Fitting a nanobody to a DUF1499 protein from Endozoicomonas montiporae

The surface our binder covers is a patch of loops rich in aromatic side chains, next to a helix bearing a valine, a lysine and an arginine. It belongs to a DUF1499 domain-containing protein from Endozoicomonas montiporae, and the binder is a nanobody of 121 residues. Every structure here is a computed model of the pair, and every binding outcome is a prediction drawn from such models, not a measurement.

Target sequence: MYFQSARSDKPFSHWLRLLSFTGLIFFTSHSIGQPSAKEQALLSCPDKPNCVSSLFTTGQHAINPLNLQGQSTVAIRTRLLNWLHKQPGATVVEEDKTVLKAEFRSRVFGFIDDLILIIEPDGRVDVSSASRTGYYDFGVNRKRVEALRASLHTTTDQ

Starting nanobody: QVQLVESGGGSVQAGGSLRLSCAASGVTSRIDHLGWFRQAPGKQREFVAAINVKDGSTYYADSVKGRFTITRDNAKNTMYLQMDSLKPEDTAVYYCNAFVLLTPDEDEQYWGQGTQVTVSS

Backbone model:
Amino acid sequence: MYFQSARSDKPFSHWLRLLSFTGLIFFTSHSIGQPSAKEQALLSCPDKPNCVSSLFTTGQHAINPLNLQGQSTVAIRTRLLNWLHKQPGATVVEEDKTVLKAEFRSRVFGFIDDLILIIEPDGRVDVSSASRTGYYDFGVNRKRVEALRASLHTTTDQ
Amino acid sequence: QVQLVESGGGSVQAGGSLRLSCAASGVTSRIDHLGWFRQAPGKQREFVAAINVKDGSTYYADSVKGRFTITRDNAKNTMYLQMDSLKPEDTAVYYCNAFVLLTPDEDEQYWGQGTQVTVSS
């Protein structure tokens, strides 16, 4: 203990910061509605102008989450799935109670964009839309999310 | 429904400059972006630059940033690619591209015939 205290503190302190951050994210994500570390990874963007995500509040990737406050998770999930099933080139590839993933295939080149929707208990829906290939998406991913947002405002439900 | 005509290609020594032009005609009111792609022999077609026709925002591949400049003449539906400090790696067929979004998940792309750019060392 007298010969290693100072040196072990630095690496241990670094590792403890990672654990505290991971624990804090896990703990706060369940109590205050912030996305978990797994959900944050799903919503991340590469450093290319072909991705938008509600993890970001400023910059080229920033887009607002969907706000369906006052609706149940089941009702929100149903509305999102109904919209997805109406979209040309969309295929739902994962659906559980709170996470929806869909692939959007371009009609001309077969490019694939991934849409991820994460329904939070308070009616917030975190979202990302990103192209798998290429560099610039011509604004398609942002327009997709904004079209979904607009459809949720024009329905007469809750 | 959109026709694109490129011009301005040619041969130049490394460090030189070229200016490509692309005139768009036909049903042009629905164009969201105009852009340039290129394809070198044995390689896939790659993005070079684009301009959003509504707000004028420009986008560049990392390999051309600071050397290439895309501009547009709104009145003529013509865009330009000023290519400065050209390198042998810029040798390719350059294609003009028009991108039309019909809906967020339906798009149409129109391509010119391409113009050869050759940069000799």

Numbering runs sequentially along each chain, without an antibody scheme. Mutations are always in the nanobody, and each step is compared with the best design so far.

At the start, the binder's His33, Phe37 and Phe47 gather around the target's Phe138. His33 also hydrogen-bonds to target Tyr136, and binder Asp62 to target Tyr135, while the nanobody's CDR3 loop lies along the helix.

Ala50, in CDR2, rests against the target's Tyr136. What happens with Ala50→Ile?

Prediction: Binding is expected to suffer badly, and no reliable complex emerges. The space beside the tyrosine probably cannot accommodate a larger, branched side chain.

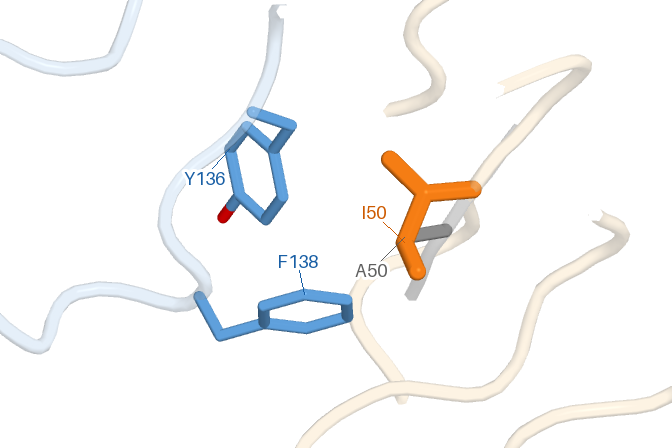
Ala50→Ile near target Tyr136 and Phe138, with the old side chain gray, the new one orange and target residues blue. In every panel, a dashed line is a polar contact in that particular model; some don't hold up in repeat predictions, and the text doesn't count them.

Tyr59, in CDR2, lies on target Pro49 and Tyr136, and Leu101, in CDR3, on target Val140 and Lys143. How do Tyr59→Asn and Leu101→Trp fare together?

Prediction: Expected affinity is essentially unchanged. Asn59 gives up Pro49 but hydrogen-bonds to Tyr136, and Trp101 keeps the leucine's partners. Binder Pro104 leaves target Arg144 and Ala147, and binder Gln109 leaves target Phe109, so gains and losses may cancel.

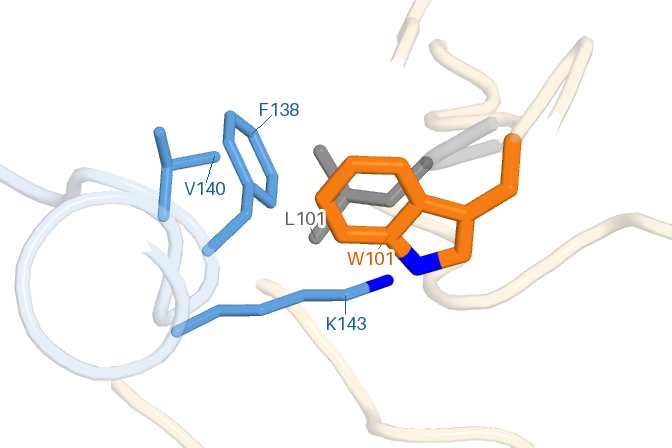
Leu101→Trp beside target Phe138, Val140 and Lys143.

In CDR3, Asn97 only grazes the target's Phe138, while Phe99 presses against both Phe138 and Val140. What do Asn97→Gln and Phe99→Gly do?

Prediction: The pair is predicted to impair binding severely, leaving no dependable model of the complex. Losing the ring is the obvious suspect, though this step cannot separate the mutations.

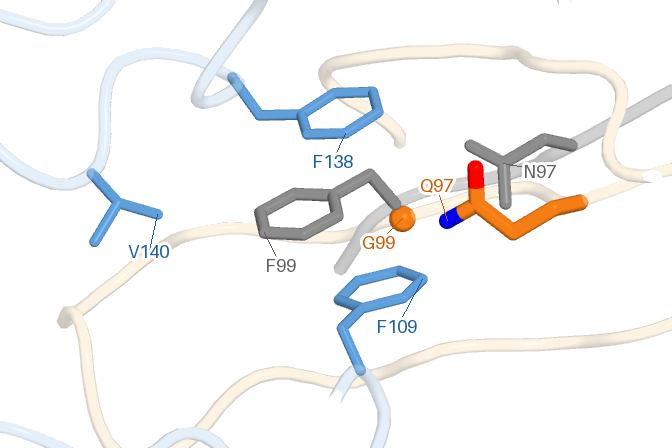
Phe99→Gly and Asn97→Gln near target Phe109, Phe138 and Val140.

What about Phe99→Gly alone, removing the ring from target Phe138 and Val140 while keeping Asn97?

Prediction: Again expected affinity falls sharply, and the nanobody finds no convincing placement. This mutation is enough by itself, presumably because glycine leaves a hollow between hydrophobic surfaces and loosens the loop.

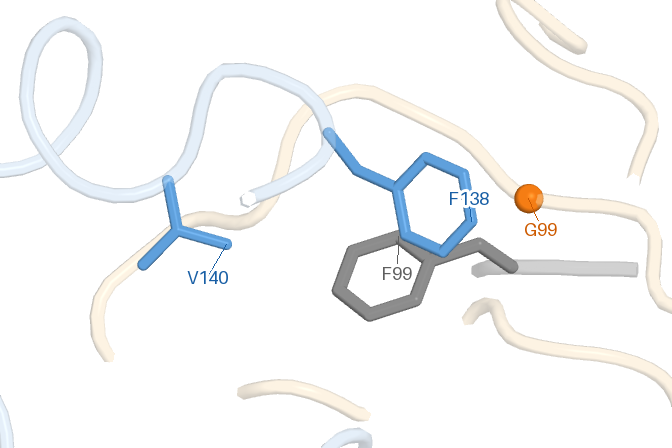
Phe99→Gly beside target Phe138 and Val140.

Asp32, in CDR1, forms a salt bridge with target Lys143, which binder Leu101 touches along with Val140. Where do Asp32→Glu and Leu101→Phe take us?

Prediction: They are expected to reduce affinity, and the complex cannot be modeled with confidence. Tryptophan fitted at 101 earlier, so bulk alone is a poor explanation. The longer acid may sit awkwardly, but neither mutation is isolated.

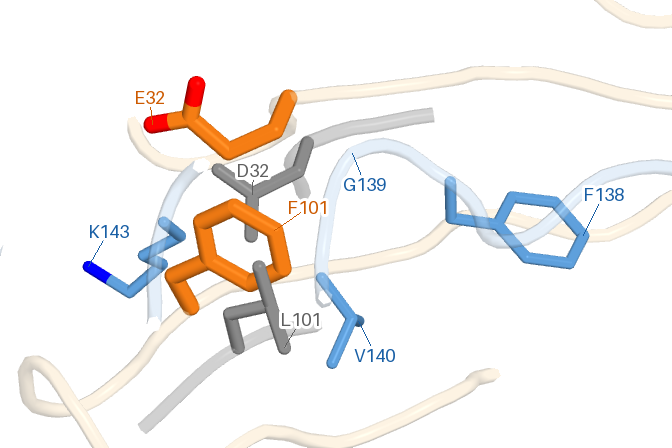
Leu101→Phe and Asp32→Glu near target Phe138, Val140 and Lys143.

Now Asp32→Tyr replaces that partner of target Lys143, and Glu108→Asp shortens a CDR3 residue with no steady hold on the target. What follows?

Prediction: Binding is predicted to weaken, again without a trustworthy arrangement. Tyrosine cannot form the salt bridge and needs more room, although an effect of Asp108 on the loop remains possible.

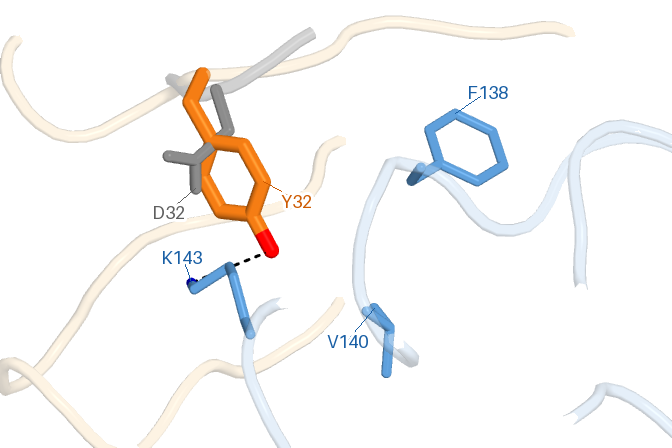
Asp32→Tyr near target Phe138, Val140 and Lys143.

Phe99 covers target Phe138 and Val140, and Pro104, also in CDR3, leans on target Lys143, Arg144 and Ala147. What comes of Phe99→Tyr with Pro104→Arg?

Prediction: A large loss of affinity is expected, with no credible complex. Arginine would bring positive charge toward a positive helix and remove proline's rigidity, while tyrosine adds a hydroxyl to a hydrophobic contact. Either could be responsible.

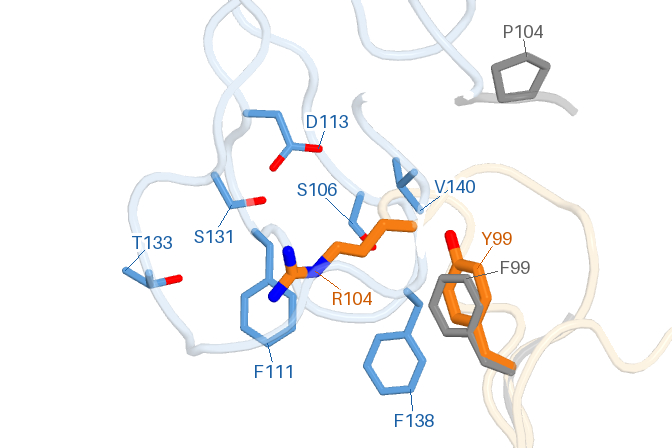
Pro104→Arg and Phe99→Tyr, laid onto the earlier design's pose, with target residues including Ser106, Phe138 and Val140.

Leu101 sits on target Val140 and Lys143, and Gln109, late in CDR3, on target Phe109. How does the design respond to Leu101→Met and Gln109→His?

Prediction: This pair is predicted to improve binding, and both mutations are carried forward. Met101 keeps the same partners, while His109 turns to target Phe138, plausibly adding another ring to the cluster around it. The gain comes even though binder Pro104 slips off Arg144 and Ala147.

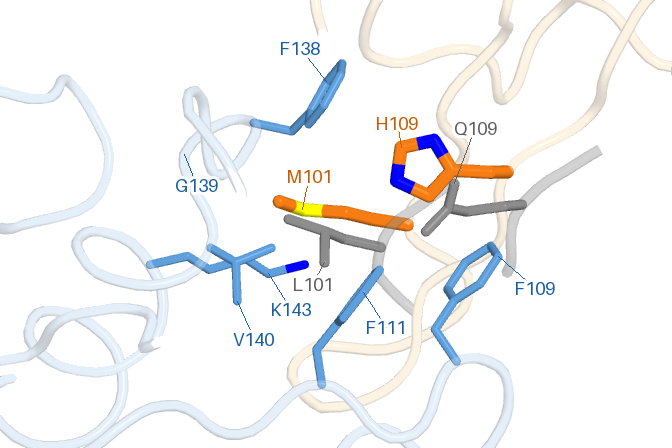
Leu101→Met and Gln109→His among target Phe109, Phe138, Val140 and Lys143.

In this new best design, Phe99 still spans target Phe138 and Val140. What is the effect of Phe99→Leu?

Prediction: It is expected to reduce affinity. Leucine reaches Phe138 but loses Val140, suggesting that hydrophobicity needs the length and flat face of a ring to serve here.

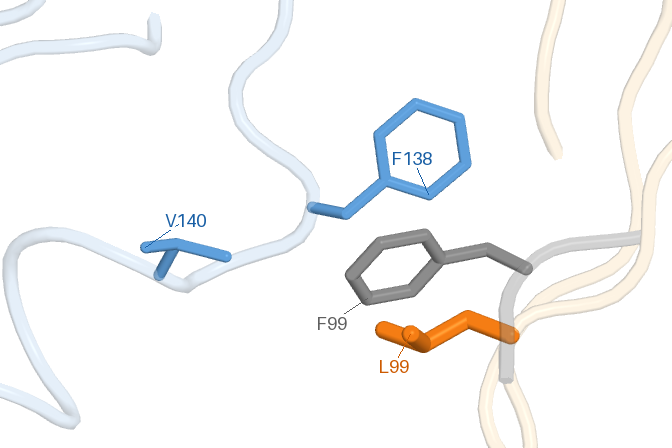
Phe99→Leu beside target Phe138 and Val140.

Asp32 now only brushes target Phe138, and Tyr59 rests on target Tyr136. What should we expect from Asp32→Asn and Tyr59→Gly?

Prediction: Together they are predicted to impair binding. Asn32 remains marginal and Gly59 hardly meets Tyr136, though binder His33 gains a hydrogen bond to the backbone of Phe138. Uncovering Tyr136, which asparagine at 59 still covered, may be the cost, but the lost charge could also matter.

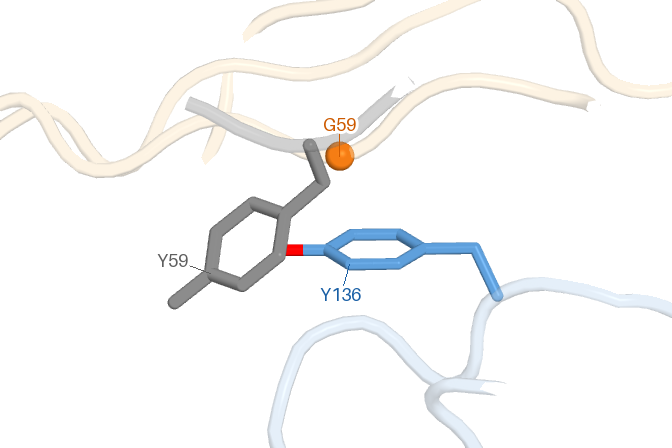
Tyr59→Gly beside target Tyr136.

The binder's Asp107, in CDR3, just skims target Val140. What does Asp107→Glu do?

Prediction: Computed binding stays about level. Glu107 lightly touches target Ser106 and Val140, and binder Pro104 settles on Lys143. Lengthening the acid seems to matter little at this loose contact.

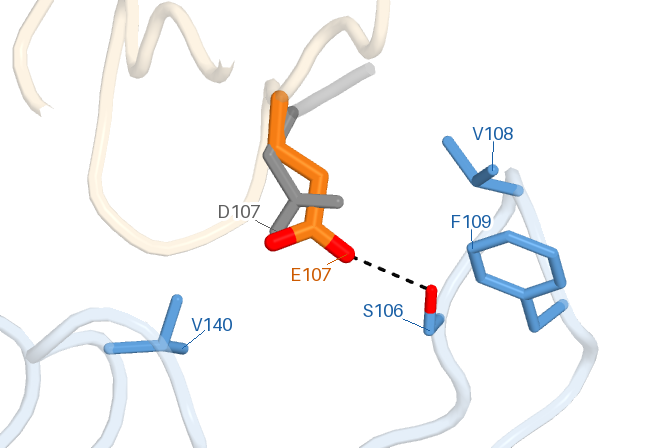
Asp107→Glu near target Ser106, Phe109 and Val140.

Asp55, in CDR2, has no lasting target contact, while Met101 lies on target Val140 and Lys143. How do Asp55→Ser and Met101→Leu compare?

Prediction: No real change in affinity is expected, and we keep neither. Ser55 stays clear of the target, and Leu101 only grazes Lys143. Since restoring leucine appears to cost little, His109 may have supplied more of the earlier gain, though Ser55 clouds the comparison.

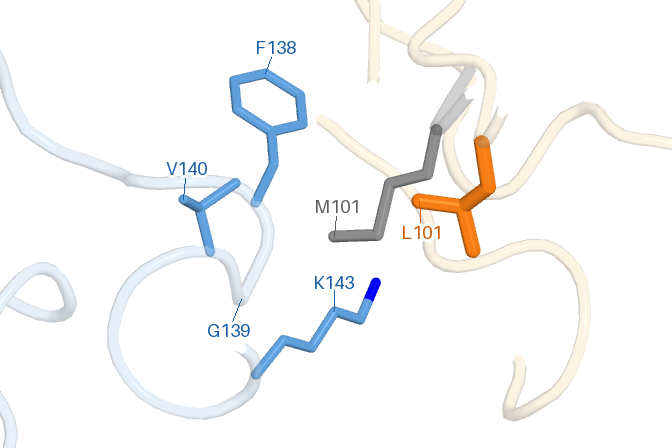
Met101→Leu near target Phe138, Val140 and Lys143.

Ala50 sits against target Tyr136, and Glu106, in CDR3, has no steady partner. What results from Ala50→Met with Glu106→Tyr?

Prediction: These are predicted to impair binding greatly. Tyr106 lies against target Arg107 and hydrogen-bonds to it, and Met50 reaches both Tyr136 and Phe138, but binder Phe47 loses Phe138. Taken with the isoleucine result, this suggests that bulk at 50 crowds the aromatic cluster, whatever contacts it adds.

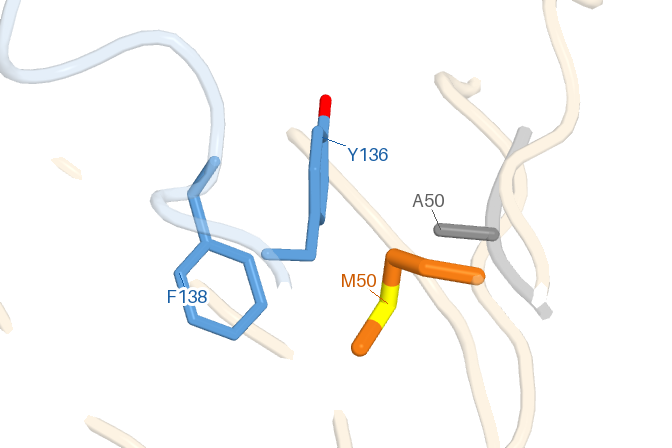
Ala50→Met beside target Tyr136 and Phe138.

Return to binder Asp107 and its slight contact with target Val140. What about Asp107→Asn?

Prediction: The mutation is expected to enhance affinity, and it joins the best design so far. Asn107 still scarcely touches Val140, but binder Pro104 now rests on target Lys143 and Arg144, and binder Asp105 forms a salt bridge with Arg144. Since glutamate made little difference, removing the charge may be what lets this acidic loop settle.

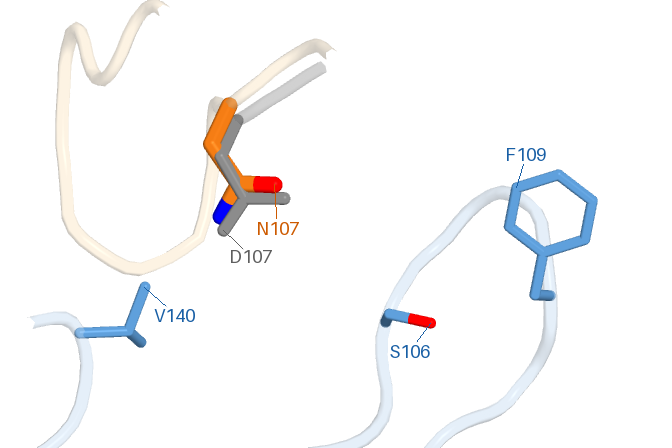
Asp107→Asn near target Ser106, Phe109 and Val140.

Asp105 holds that salt bridge to target Arg144, while Leu102, also in CDR3, has no stable contact. What happens with Leu102→Arg and Asp105→Tyr?

Prediction: Binding is predicted to improve, and both are retained. Tyr105 trades the salt bridge for contact with target Pro88, Gly89 and Arg107, a surface that plausibly suits a broad ring. Arg102 finds no steady partner, but may contribute by making the loop less acidic.

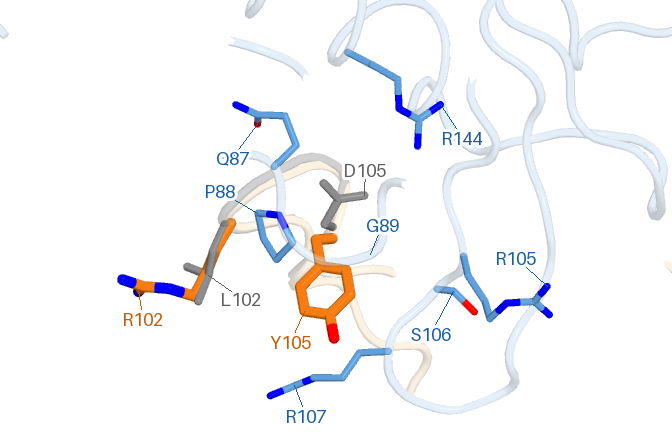
Asp105→Tyr and Leu102→Arg near target Pro88, Gly89, Arg107 and Arg144.

Phe99 touches target Phe138 and Val140, and Met101 touches Val140 and Lys143. How do Phe99→Val and Met101→Asp turn out?

Prediction: They are expected to reduce affinity. Asp101 and binder Asp32 both form salt bridges with Lys143, yet neither mutated residue holds Val140, and binder Tyr105 shifts from Gly89 and Arg107 toward Arg144. The charge pairs apparently cannot repay the lost hydrophobic cover.

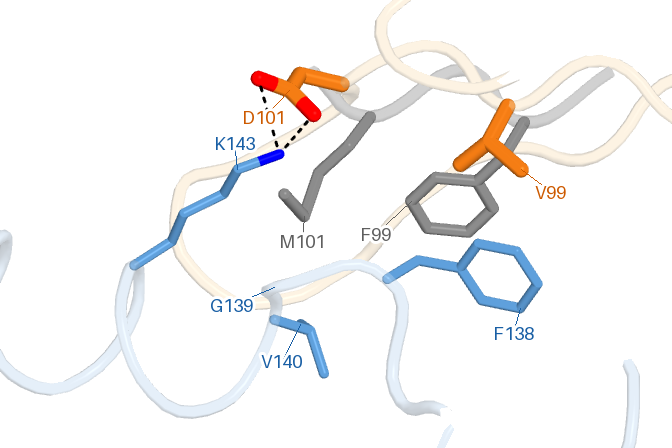
Met101→Asp and Phe99→Val near target Phe138, Val140 and Lys143.

With Phe99 on target Phe138 and Val140, and Tyr105 on target Pro88, Gly89 and Arg107, what do Phe99→Tyr and Tyr105→Gly bring?

Prediction: A steep drop in binding is predicted. Tyr99 keeps both partners, whereas Gly105 merely brushes Pro88, and binder Pro104 leaves Lys143. The missing ring at 105 is a likely cause, though the hydroxyl at 99 has now appeared in two poorly faring designs.

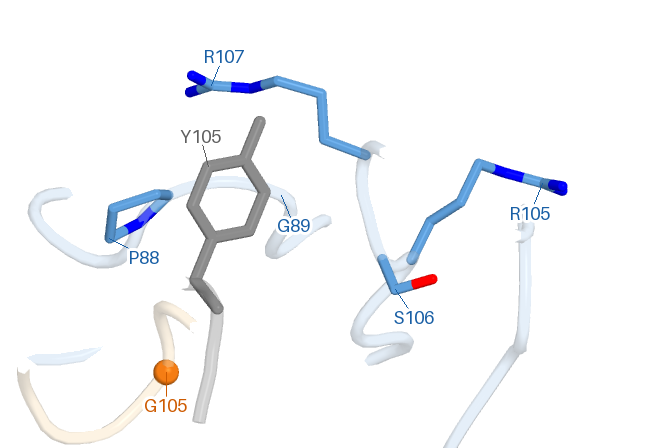
Tyr105→Gly near target Pro88, Gly89 and Arg107.

Phe99 and His109 both lie against target Phe138, with Phe99 also on Val140. What is the outcome of Phe99→Ile and His109→Met?

Prediction: The pair is expected to reduce affinity greatly. Met109 reaches target Phe109 and Phe138, but Ile99 misses Val140, as leucine and valine did. Binder Tyr60 and Asp62 also lose their hydrogen bonds to target Tyr135, hinting that the whole nanobody shifts when these two rings go.

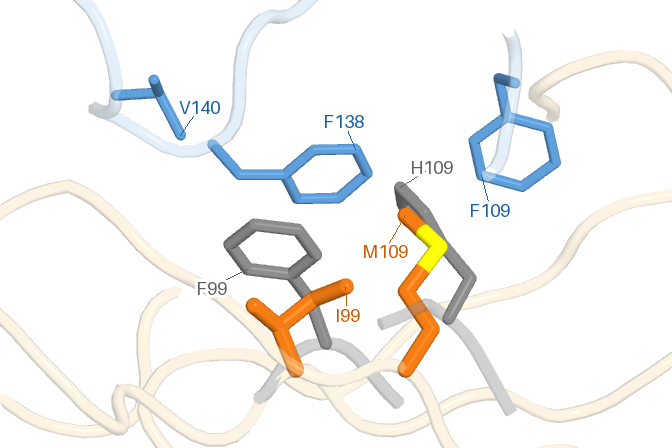
His109→Met and Phe99→Ile near target Phe109, Phe138 and Val140.

The best design overall carries Leu101→Met, Leu102→Arg, Asp105→Tyr, Asp107→Asn and Gln109→His, all in CDR3. It is predicted to bind far better than the starting nanobody, with moderate confidence in the modeled interface.

Final nanobody: QVQLVESGGGSVQAGGSLRLSCAASGVTSRIDHLGWFRQAPGKQREFVAAINVKDGSTYYADSVKGRFTITRDNAKNTMYLQMDSLKPEDTAVYYCNAFVMRTPYENEHYWGQGTQVTVSS

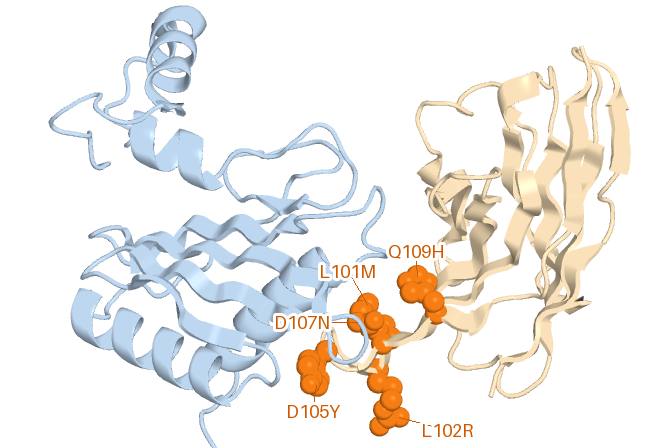
The whole final complex, with the target pale blue, the binder pale orange and side chains that differ from the start as orange spheres.

So what does this target want? The predictions favor rings around its Phe138, supplied by the binder's His33, Phe37, Phe47, Phe99 and His109. Phenylalanine at 99 has the firmest support, since it also covers target Val140. Beside target Tyr136, they favor a small residue at 50 and a side chain at 59 long enough to make contact, while binder Tyr60 and Asp62 hydrogen-bond to target Tyr135.

Along the target's helix, the models favor a hydrophobic residue at binder position 101, with some freedom of size, and proline at 104. They also favor neutral asparagine at 107 and a tyrosine at 105 facing target Pro88, Gly89 and Arg107, although that tyrosine's gain came only together with Arg102. Asp32 is best left alone, as every design that changed it fared worse, always with a second mutation. Avoid bulk at 50, smaller side chains at 99, glycine at 59 or 105, and salt bridges to Lys143 bought by uncovering Val140.